Designing an antibody Fv against a DUF6440 protein

The site on this target, a DUF6440 domain-containing protein from Bacillota, poses a mixed chemical problem. Its strands present hydrophobic side chains, with a lysine-rich stretch and an acidic loop nearby. A binder has to cover the greasy part while accommodating charges of both signs. Every verdict below reflects how a structure prediction model sees the interface, and none comes from an experiment.

Target sequence: MKSSKDKRFKKIFSERAAMNNITEIWIDCKTGVNYLWHGASSGGGLTPLLDKDGQPVVTLVEDGDSAY

Starting Fv: VH: QVQLLESGGKLVKPGGSLRLSCAASGFTIYEYSMIWIRQAPGKGLEWISYIFQGVSLTIYADSLMGRFTISRDNAKNSLYLQMNSLRTEDTAVYYCARKDFVRVRGVIHPGRLPHWGQGTLVTVSS VL: DIVMTQSPLSLPVTPGEPASISCRSSQSLEDDDGENLLEWYLQKPGQSPQLLIYLASKRESGVPDRFSGSGSGTDFTLKISRVEAEDAGVYYCMQYLEFPYTFGGGTKVEIK

In silico complex, binder last:
Amino acid sequence: MKSSKDKRFKKIFSERAAMNNITEIWIDCKTGVNYLWHGASSGGGLTPLLDKDGQPVVTLVEDGDSAY
Amino acid sequence: QVQLLESGGKLVKPGGSLRLSCAASGFTIYEYSMIWIRQAPGKGLEWISYIFQGVSLTIYADSLMGRFTISRDNAKNSLYLQMNSLRTEDTAVYYCARKDFVRVRGVIHPGRLPHWGQGTLVTVSS
Amino acid sequence: DIVMTQSPLSLPVTPGEPASISCRSSQSLEDDDGENLLEWYLQKPGQSPQLLIYLASKRESGVPDRFSGSGSGTDFTLKISRVEAEDAGVYYCMQYLEFPYTFGGGTKVEIK
Repeated sequence: MKSSKDKRFKKIFSERAAMNNITEIWIDCKTGVNYLWHGASSGGGLTPLLDKDGQPVVTLVEDGDSAY
Repeated sequence: QVQLLESGGKLVKPGGSLRLSCAASGFTIYEYSMIWIRQAPGKGLEWISYIFQGVSLTIYADSLMGRFTISRDNAKNSLYLQMNSLRTEDTAVYYCARKDFVRVRGVIHPGRLPHWGQGTLVTVSS
Repeated sequence: DIVMTQSPLSLPVTPGEPASISCRSSQSLEDDDGENLLEWYLQKPGQSPQLLIYLASKRESGVPDRFSGSGSGTDFTLKISRVEAEDAGVYYCMQYLEFPYTFGGGTKVEIK
């Protein structure tokens, strides 16, 4: 069984609307790049989350494992 | 060095409006999620608002009843809280805080609040 | 909303003695990755809150090792192995599993 701690992508926001429409933000744990997922009962789509200038949003992440 | 400095707190009559500012230094405010938290005199801490890094996705405590708006000005590297229809119950010290995401064993966790401002006091009274 | 309940509300402690503070949540704080999204803060008199513990058990940089966090699911504990005078203040737990983020009501640690 694989540990969930090895996964590449982490959900950091979820919002459910009527008719099971779901909007989520996922973060790539390697790069910090944010992705927008929108799903509905018949399907969904995934795209990099873009700021107002059309650039991918990148979360700056601190290393919590380092003891240097 | 990371610093957050709130300002704009003052005495306001019920029904009034007030905008609080949070000036950030040592980092680019656009790149971080930012939070407002308040503390009524002699009371505990209450999260009130959140704005995501990079986008204008905002989240509010339901108790605010839509009266407050969080925003930021990237050119001024500042966070704002616009407070309208103020009530005596809004009397509190208002803190801004930076949300730090942390990677632990390869997984990014929505983070911790290691950086808080000193707070600014808002008093809502006749 | 996730309700956070702290006990005791007030904790008088003799310097050098241990202290233990409980925080319980109305639902599990475990995320999909098995981490508990709970933090501990100390607010010293006249100061803003300072982060002590994140992910239920990880000590923030610069926090003395006399502070330790433990627990999982709905039950969490902050321990101070030997209380010092500068540890006086109000301790808060906070969950950040889901919005709205919510704090416990606080535990006031007083030095006798």

Numbering is sequential along each chain and follows no antibody scheme. Binder residues carry VH or VL, and residues without a chain label belong to the target. Each mutant is built on the incumbent, the best design so far, and compared with it.

VH E31N is computed to be neutral relative to the starting design. This CDR-H1 residue rests against target Leu60 as either glutamate or asparagine, so the contact does not seem to need a negative charge. Neutral mutants are not kept, and the start remains the incumbent.

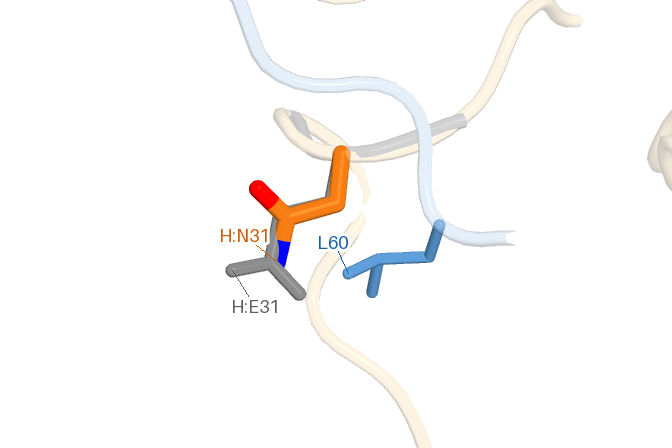
VH E31N beside target Leu60, with the old side chain in gray, the new one in orange and the target in blue. Throughout, dashed lines are the polar contacts of just the one model drawn; some don't hold up in repeat predictions, and the text doesn't count them.

VH V104I, in CDR-H3, leaves the predicted stability of the complex about the same. Both valine and isoleucine lie against target Gly64, and the extra carbon finds no new partner.

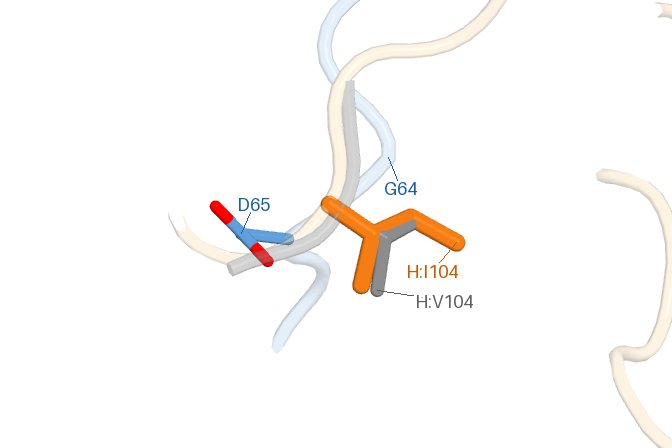
VH V104I with target Gly64 and Asp65.

With VL D31Q, the Fv is about as likely to bind, by the model. In CDR-L1, the salt bridge to target Lys10 becomes a hydrogen bond, and the surroundings rearrange. VL Asp33 loses its bridges to Lys7 and Lys10 and its packing against Lys7, while VL Asp32 pairs with Lys7. VH His109 and the backbone of VH Ile108 gain hydrogen bonds to Lys10. The gains plausibly offset the losses.

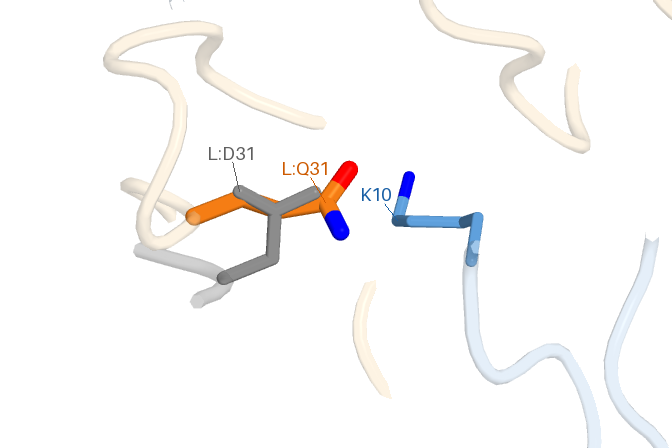
VL D31Q with target Lys10.

VH R103H + VL D32R is predicted to destabilize the complex and is dropped. In the incumbent, VH Arg103 hydrogen-bonds to the backbone of target Cys29, leans on Val61 and pairs its main chain with those of Glu62 and Gly64. VL Asp32 only grazes Lys7. The model cannot place the mutant reliably, so its contacts are unknown. Losing the arginine's reach could be responsible, as could adding a positive charge near a lysine.

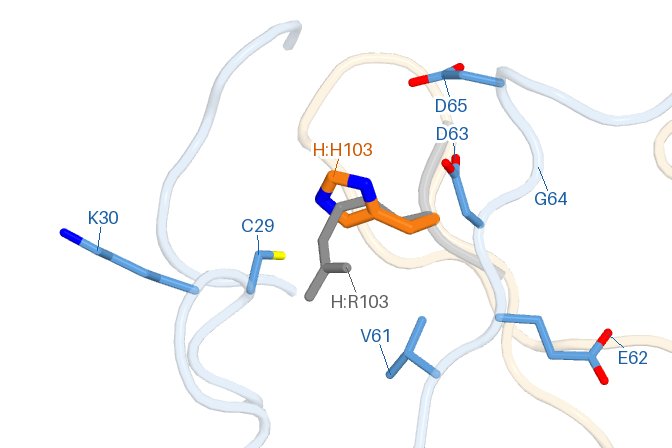
VH R103H with target Cys29, Lys30 and the stretch from Val61 to Asp65.

VH F101W + R105G makes no clear computed difference. Tryptophan keeps the phenylalanine's packing against target Ile12 and Thr59 and its main-chain bond to Glu62, and VH His109 gains a hydrogen bond to Lys10. The bond from VH position 105 to Asp65 comes from the binder's backbone, which explains how glycine can keep it.

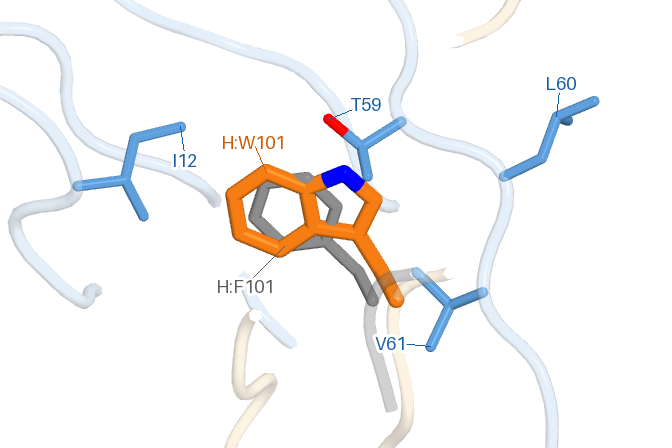
VH F101W with target Ile12, Thr59, Leu60 and Val61.

VH F101Y + R105D + V107I is computed to be neither favorable nor unfavorable. The tyrosine retains target Thr59 and the backbone bond to Glu62 but trades Ile12 for Val61. VH Asp105 keeps the backbone bond to Asp65, although it brings like charges together. VH position 107 merely brushes the lysine-rich stretch and Cys29 with either side chain.

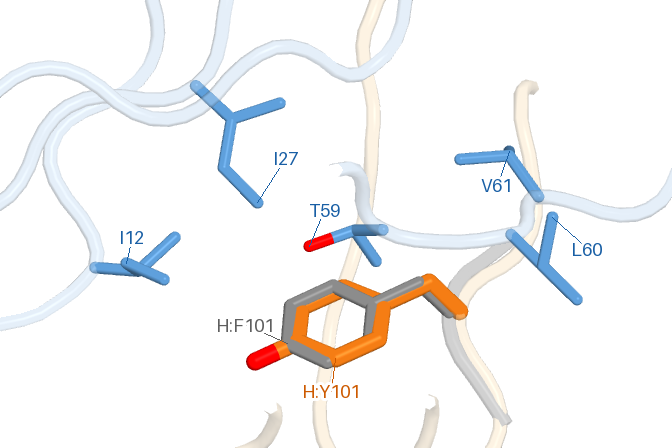
VH F101Y with target Ile12, Ile27 and Thr59 through Val61.

For VH D100G, the model finds binding no more or less likely. Glycine removes a CDR-H3 carboxylate that sits close to target Glu62, and VH Phe101 picks up Ile27. Relieving repulsion might be expected to help, but VH Arg112 already pairs with Glu62 and may soften it.

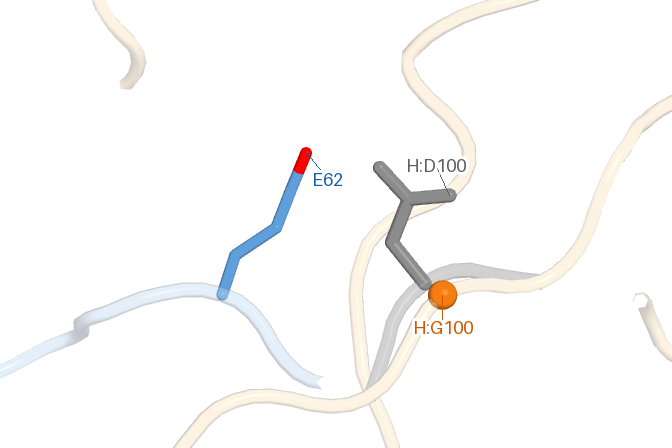
VH D100G with target Glu62.

VH Y30H + E31T has little effect on predicted stability. Histidine, another polar ring, reproduces the tyrosine's packing and hydrogen bond with target Asp51. Threonine nearly lets go of Leu60, which suggests that this particular contact contributes little.

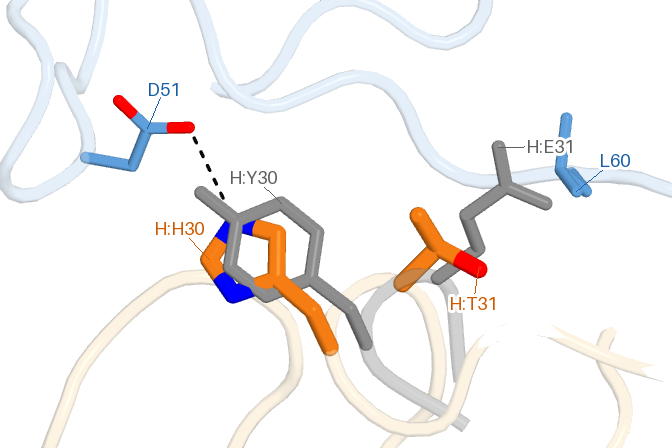
VH Y30H + E31T with target Asp51 and Leu60.

VH R105N + I108M comes out level with the incumbent in the computation. Asparagine preserves the backbone bond to target Asp65. Methionine covers Ile27, Cys29 and Val61 as isoleucine does and extends to Gly32 and Thr59, while VH Phe101 gains Ile27. The wider coverage brings no evident benefit, perhaps because a flexible side chain costs more to hold still.

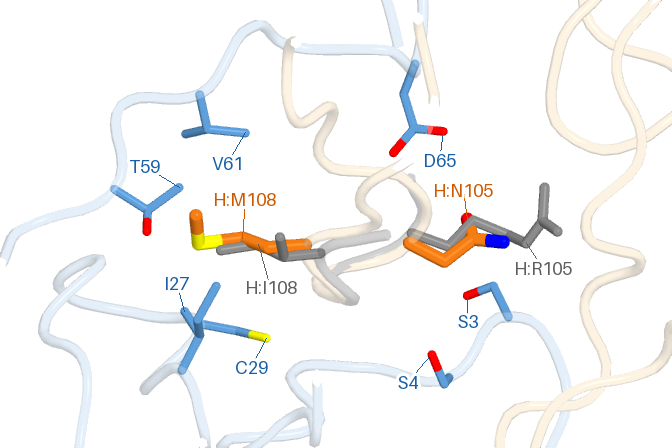
VH R105N + I108M with target residues including Ile27, Cys29, Thr59, Val61 and Asp65.

VH Q53L is predicted neither to stabilize nor to destabilize the complex. This CDR-H2 mutation exchanges hydrogen bonds to target Asn34 and Thr59 for nonpolar contact with Val57 and Thr59. Next door, VH Phe52 leaves Phe13 and gains Ile12, Asn34 and Leu49. The added packing appears to make up for the lost polar bonds and no more.

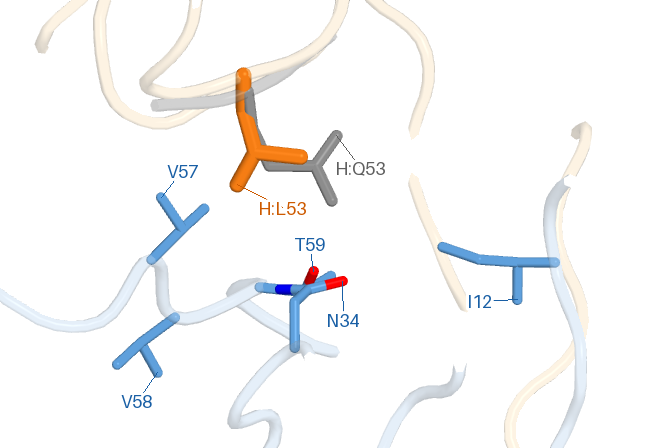
VH Q53L with target Ile12, Asn34 and Val57 through Thr59.

VL D33Y is about as likely to bind as the incumbent, by the model. Tyrosine still lies against target Lys7 and Lys10, but a hydrogen bond to the Phe9 backbone replaces the salt bridges. VH Phe101 also shifts from Ile12 to Ile27. These salt bridges look replaceable, and the starting design stays in place.

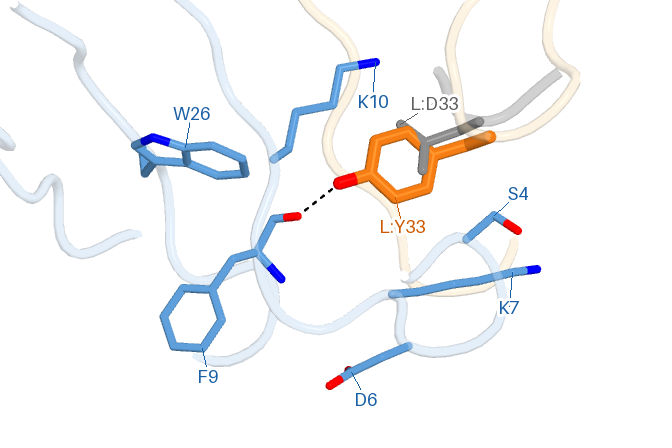
VL D33Y with target residues including Lys7, Phe9 and Lys10.

VH Q53H + F101Y + V107T is computed to be favorable and becomes the incumbent. VH His53 keeps the glutamine's hydrogen bonds to target Asn34 and Thr59 and also presses against Thr59. VH Tyr101 holds the same contacts as phenylalanine, and VH Thr107 has no consistent partner. Elsewhere, VH Phe52 gains Ile12, and VH His109 and the VH Ile108 backbone bond to Lys10. Histidine is an appealing explanation, since it offers both packing and polar bonds where leucine offers only packing. Still, the mutations arrive together, and none can be credited alone.

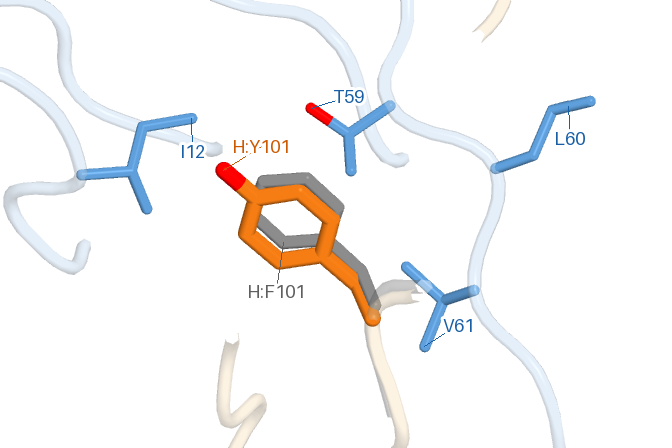
VH F101Y with target Ile12, Thr59, Leu60 and Val61.

VH Y50H + G54E + R105K is less likely to bind, by the model, and is not kept. In CDR-H2, the smaller histidine loses the tyrosine's contact with target Phe13. VH Glu54 reaches Val57 and bonds to the Val58 backbone, but it puts a carboxylate beside Asp51, which glycine only skims. VH Lys105 keeps the backbone bond to Asp65. Meanwhile VH Tyr30 loses its packing with Asp51, VH Phe52 loses Ile12, and VH Ile108 loses its bond to Lys10. Since VH position 105 tolerates varied residues in other mutants, the CDR-H2 changes are the likelier cause.

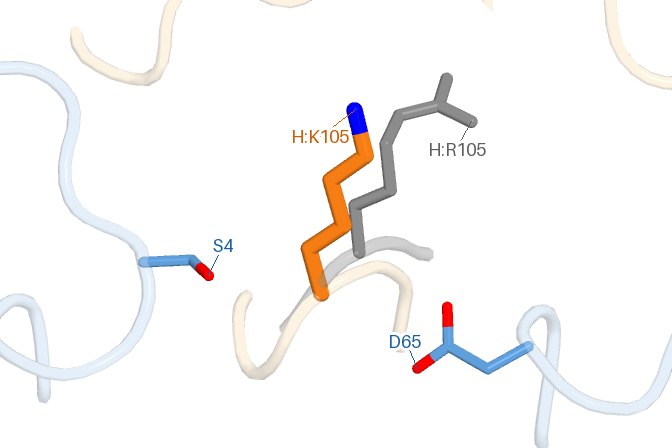
VH R105K with target Ser4 and Asp65.

VH F52Y is predicted to stabilize the complex and is carried forward. The ring stays on target Ile12 and Ile25, gives up Phe13, and now both touches and hydrogen-bonds to Asn34. In turn, VH His53 releases Asn34, VH Tyr101 leaves Ile12 and VH Ile108 loses its backbone bond to Lys10, while VL Lys58 gains a bond to the Gly64 backbone. This single mutation isolates the effect of a hydroxyl. Tyrosine probably suits the spot because it serves a polar amide and the adjacent isoleucines at once.

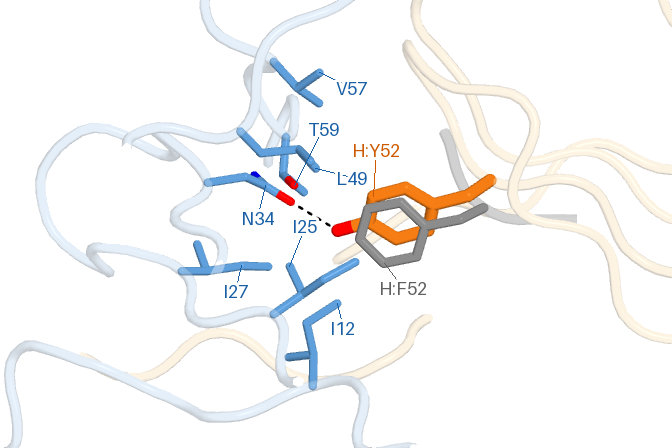
VH F52Y with target residues including Ile12, Ile25 and Asn34.

With VH V104I + VL L37Y, the Fv is more likely to bind, by the model, and both mutations join the incumbent. The CDR-L1 leucine has no lasting contact, whereas the longer tyrosine hydrogen-bonds to target Lys10. VH Ile104 sits on Gly64 just as valine does. VH Thr107 gains a bond to the Lys7 backbone, and VL Lys58 loses its bond to Gly64. Because VH V104I alone is neutral, the tyrosine is the likelier contributor, though that comparison comes from a different background.

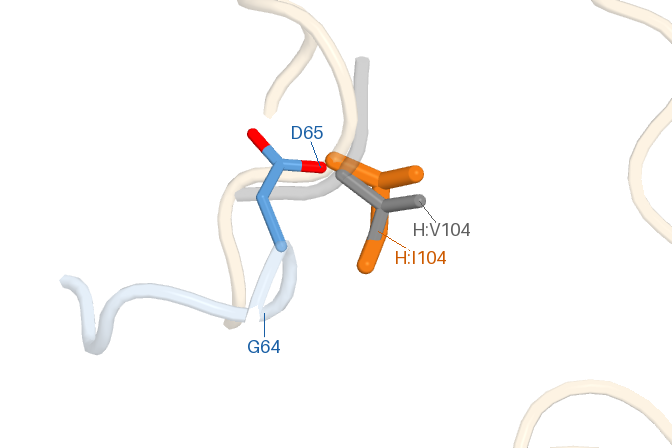
VH V104I with target Gly64 and Asp65.

VL E35D is computed to be unfavorable, so glutamate stays. Neither side chain makes a persistent contact with the target from this CDR-L1 position, and the contacts do not explain the result.

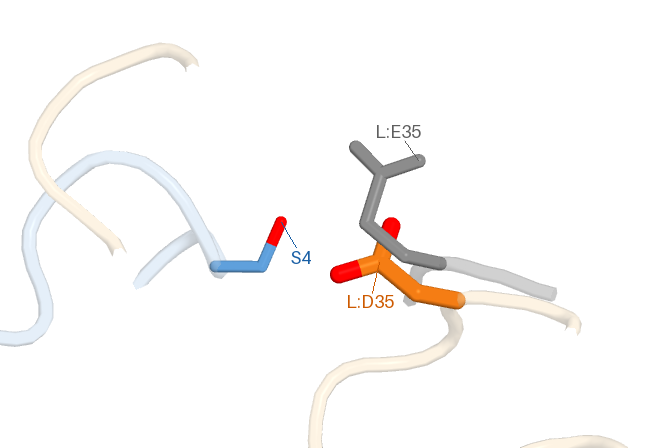
VL E35D with target Ser4.

VH H109Y leaves predicted stability essentially unchanged and is not adopted. In this incumbent the CDR-H3 histidine only grazes target Lys10, and tyrosine does the same. A salt bridge appears between VL Asp32 and Lys7 without a clear benefit.

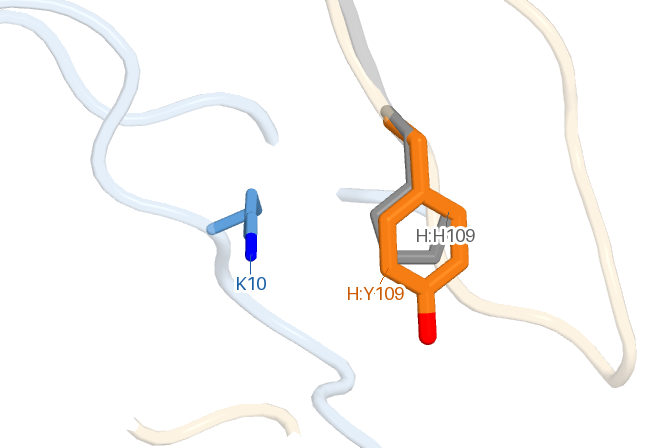
VH H109Y with target Lys10.

VL K58Y is computed to be neutral, and the incumbent stands. The CDR-L2 lysine has no steady partner in this background, and tyrosine makes only glancing contact with target Ala67 and Tyr68, apparently too little to matter.

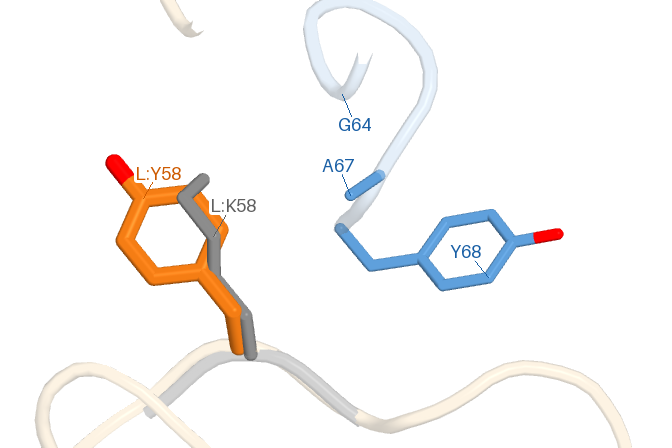
VL K58Y with target Gly64, Ala67 and Tyr68.

The best design overall carries VH F52Y + Q53H + F101Y + V104I + V107T and VL L37Y. By the model it is far more likely to bind than the start, although confidence in its predicted interface is only moderate.

Final Fv: VH: QVQLLESGGKLVKPGGSLRLSCAASGFTIYEYSMIWIRQAPGKGLEWISYIYHGVSLTIYADSLMGRFTISRDNAKNSLYLQMNSLRTEDTAVYYCARKDYVRIRGTIHPGRLPHWGQGTLVTVSS VL: DIVMTQSPLSLPVTPGEPASISCRSSQSLEDDDGENYLEWYLQKPGQSPQLLIYLASKRESGVPDRFSGSGSGTDFTLKISRVEAEDAGVYYCMQYLEFPYTFGGGTKVEIK

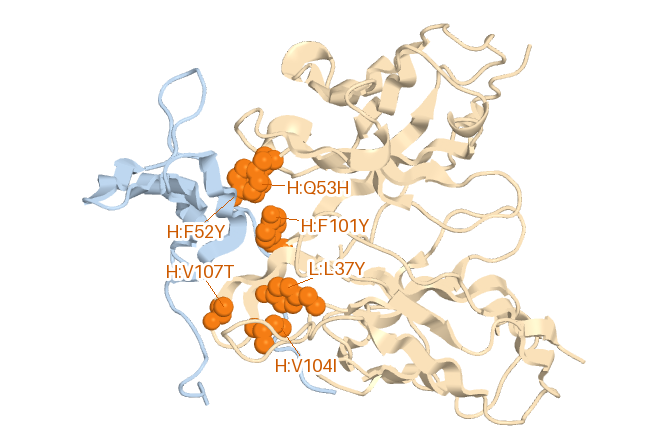
The whole final complex, with the target in pale blue, the binder in pale orange and the side chains that differ from the start as orange spheres.

On the target's strands, the predictions favor rings that can also hydrogen-bond. The clearest case is VH Tyr52, against Ile12, Ile25 and Asn34. VH His53 on Thr59 fits the pattern, though its support comes from a combined mutant. Around them, nonpolar side chains cover the hydrophobic surface: VH Val55 on Leu49, VH Leu57 and VH Ile59 on Phe13, and VH Ile108 on Ile27, Cys29 and Val61. Of these, only VH position 108 is varied here.

Along the acidic loop, the favored designs use the CDR-H3 backbone to bond with Glu62, Gly64 and Asp65. They keep an aromatic residue at VH 101 and arginine at VH 103 and VH 112, while VH 105 accepts many side chains. Target Lys10 is met by CDR-L1 aspartates and the hydroxyl of VL Tyr37.

The predictions argue against replacing VH Arg103 while putting a positive charge near Lys7, against shrinking VH Tyr50 while placing an acid beside Asp51, and against shortening VL Glu35. Extra bulk at the rim does little. What they favor is keeping the hydrophobic cover and backbone pairing while adding polar groups that reach a specific partner.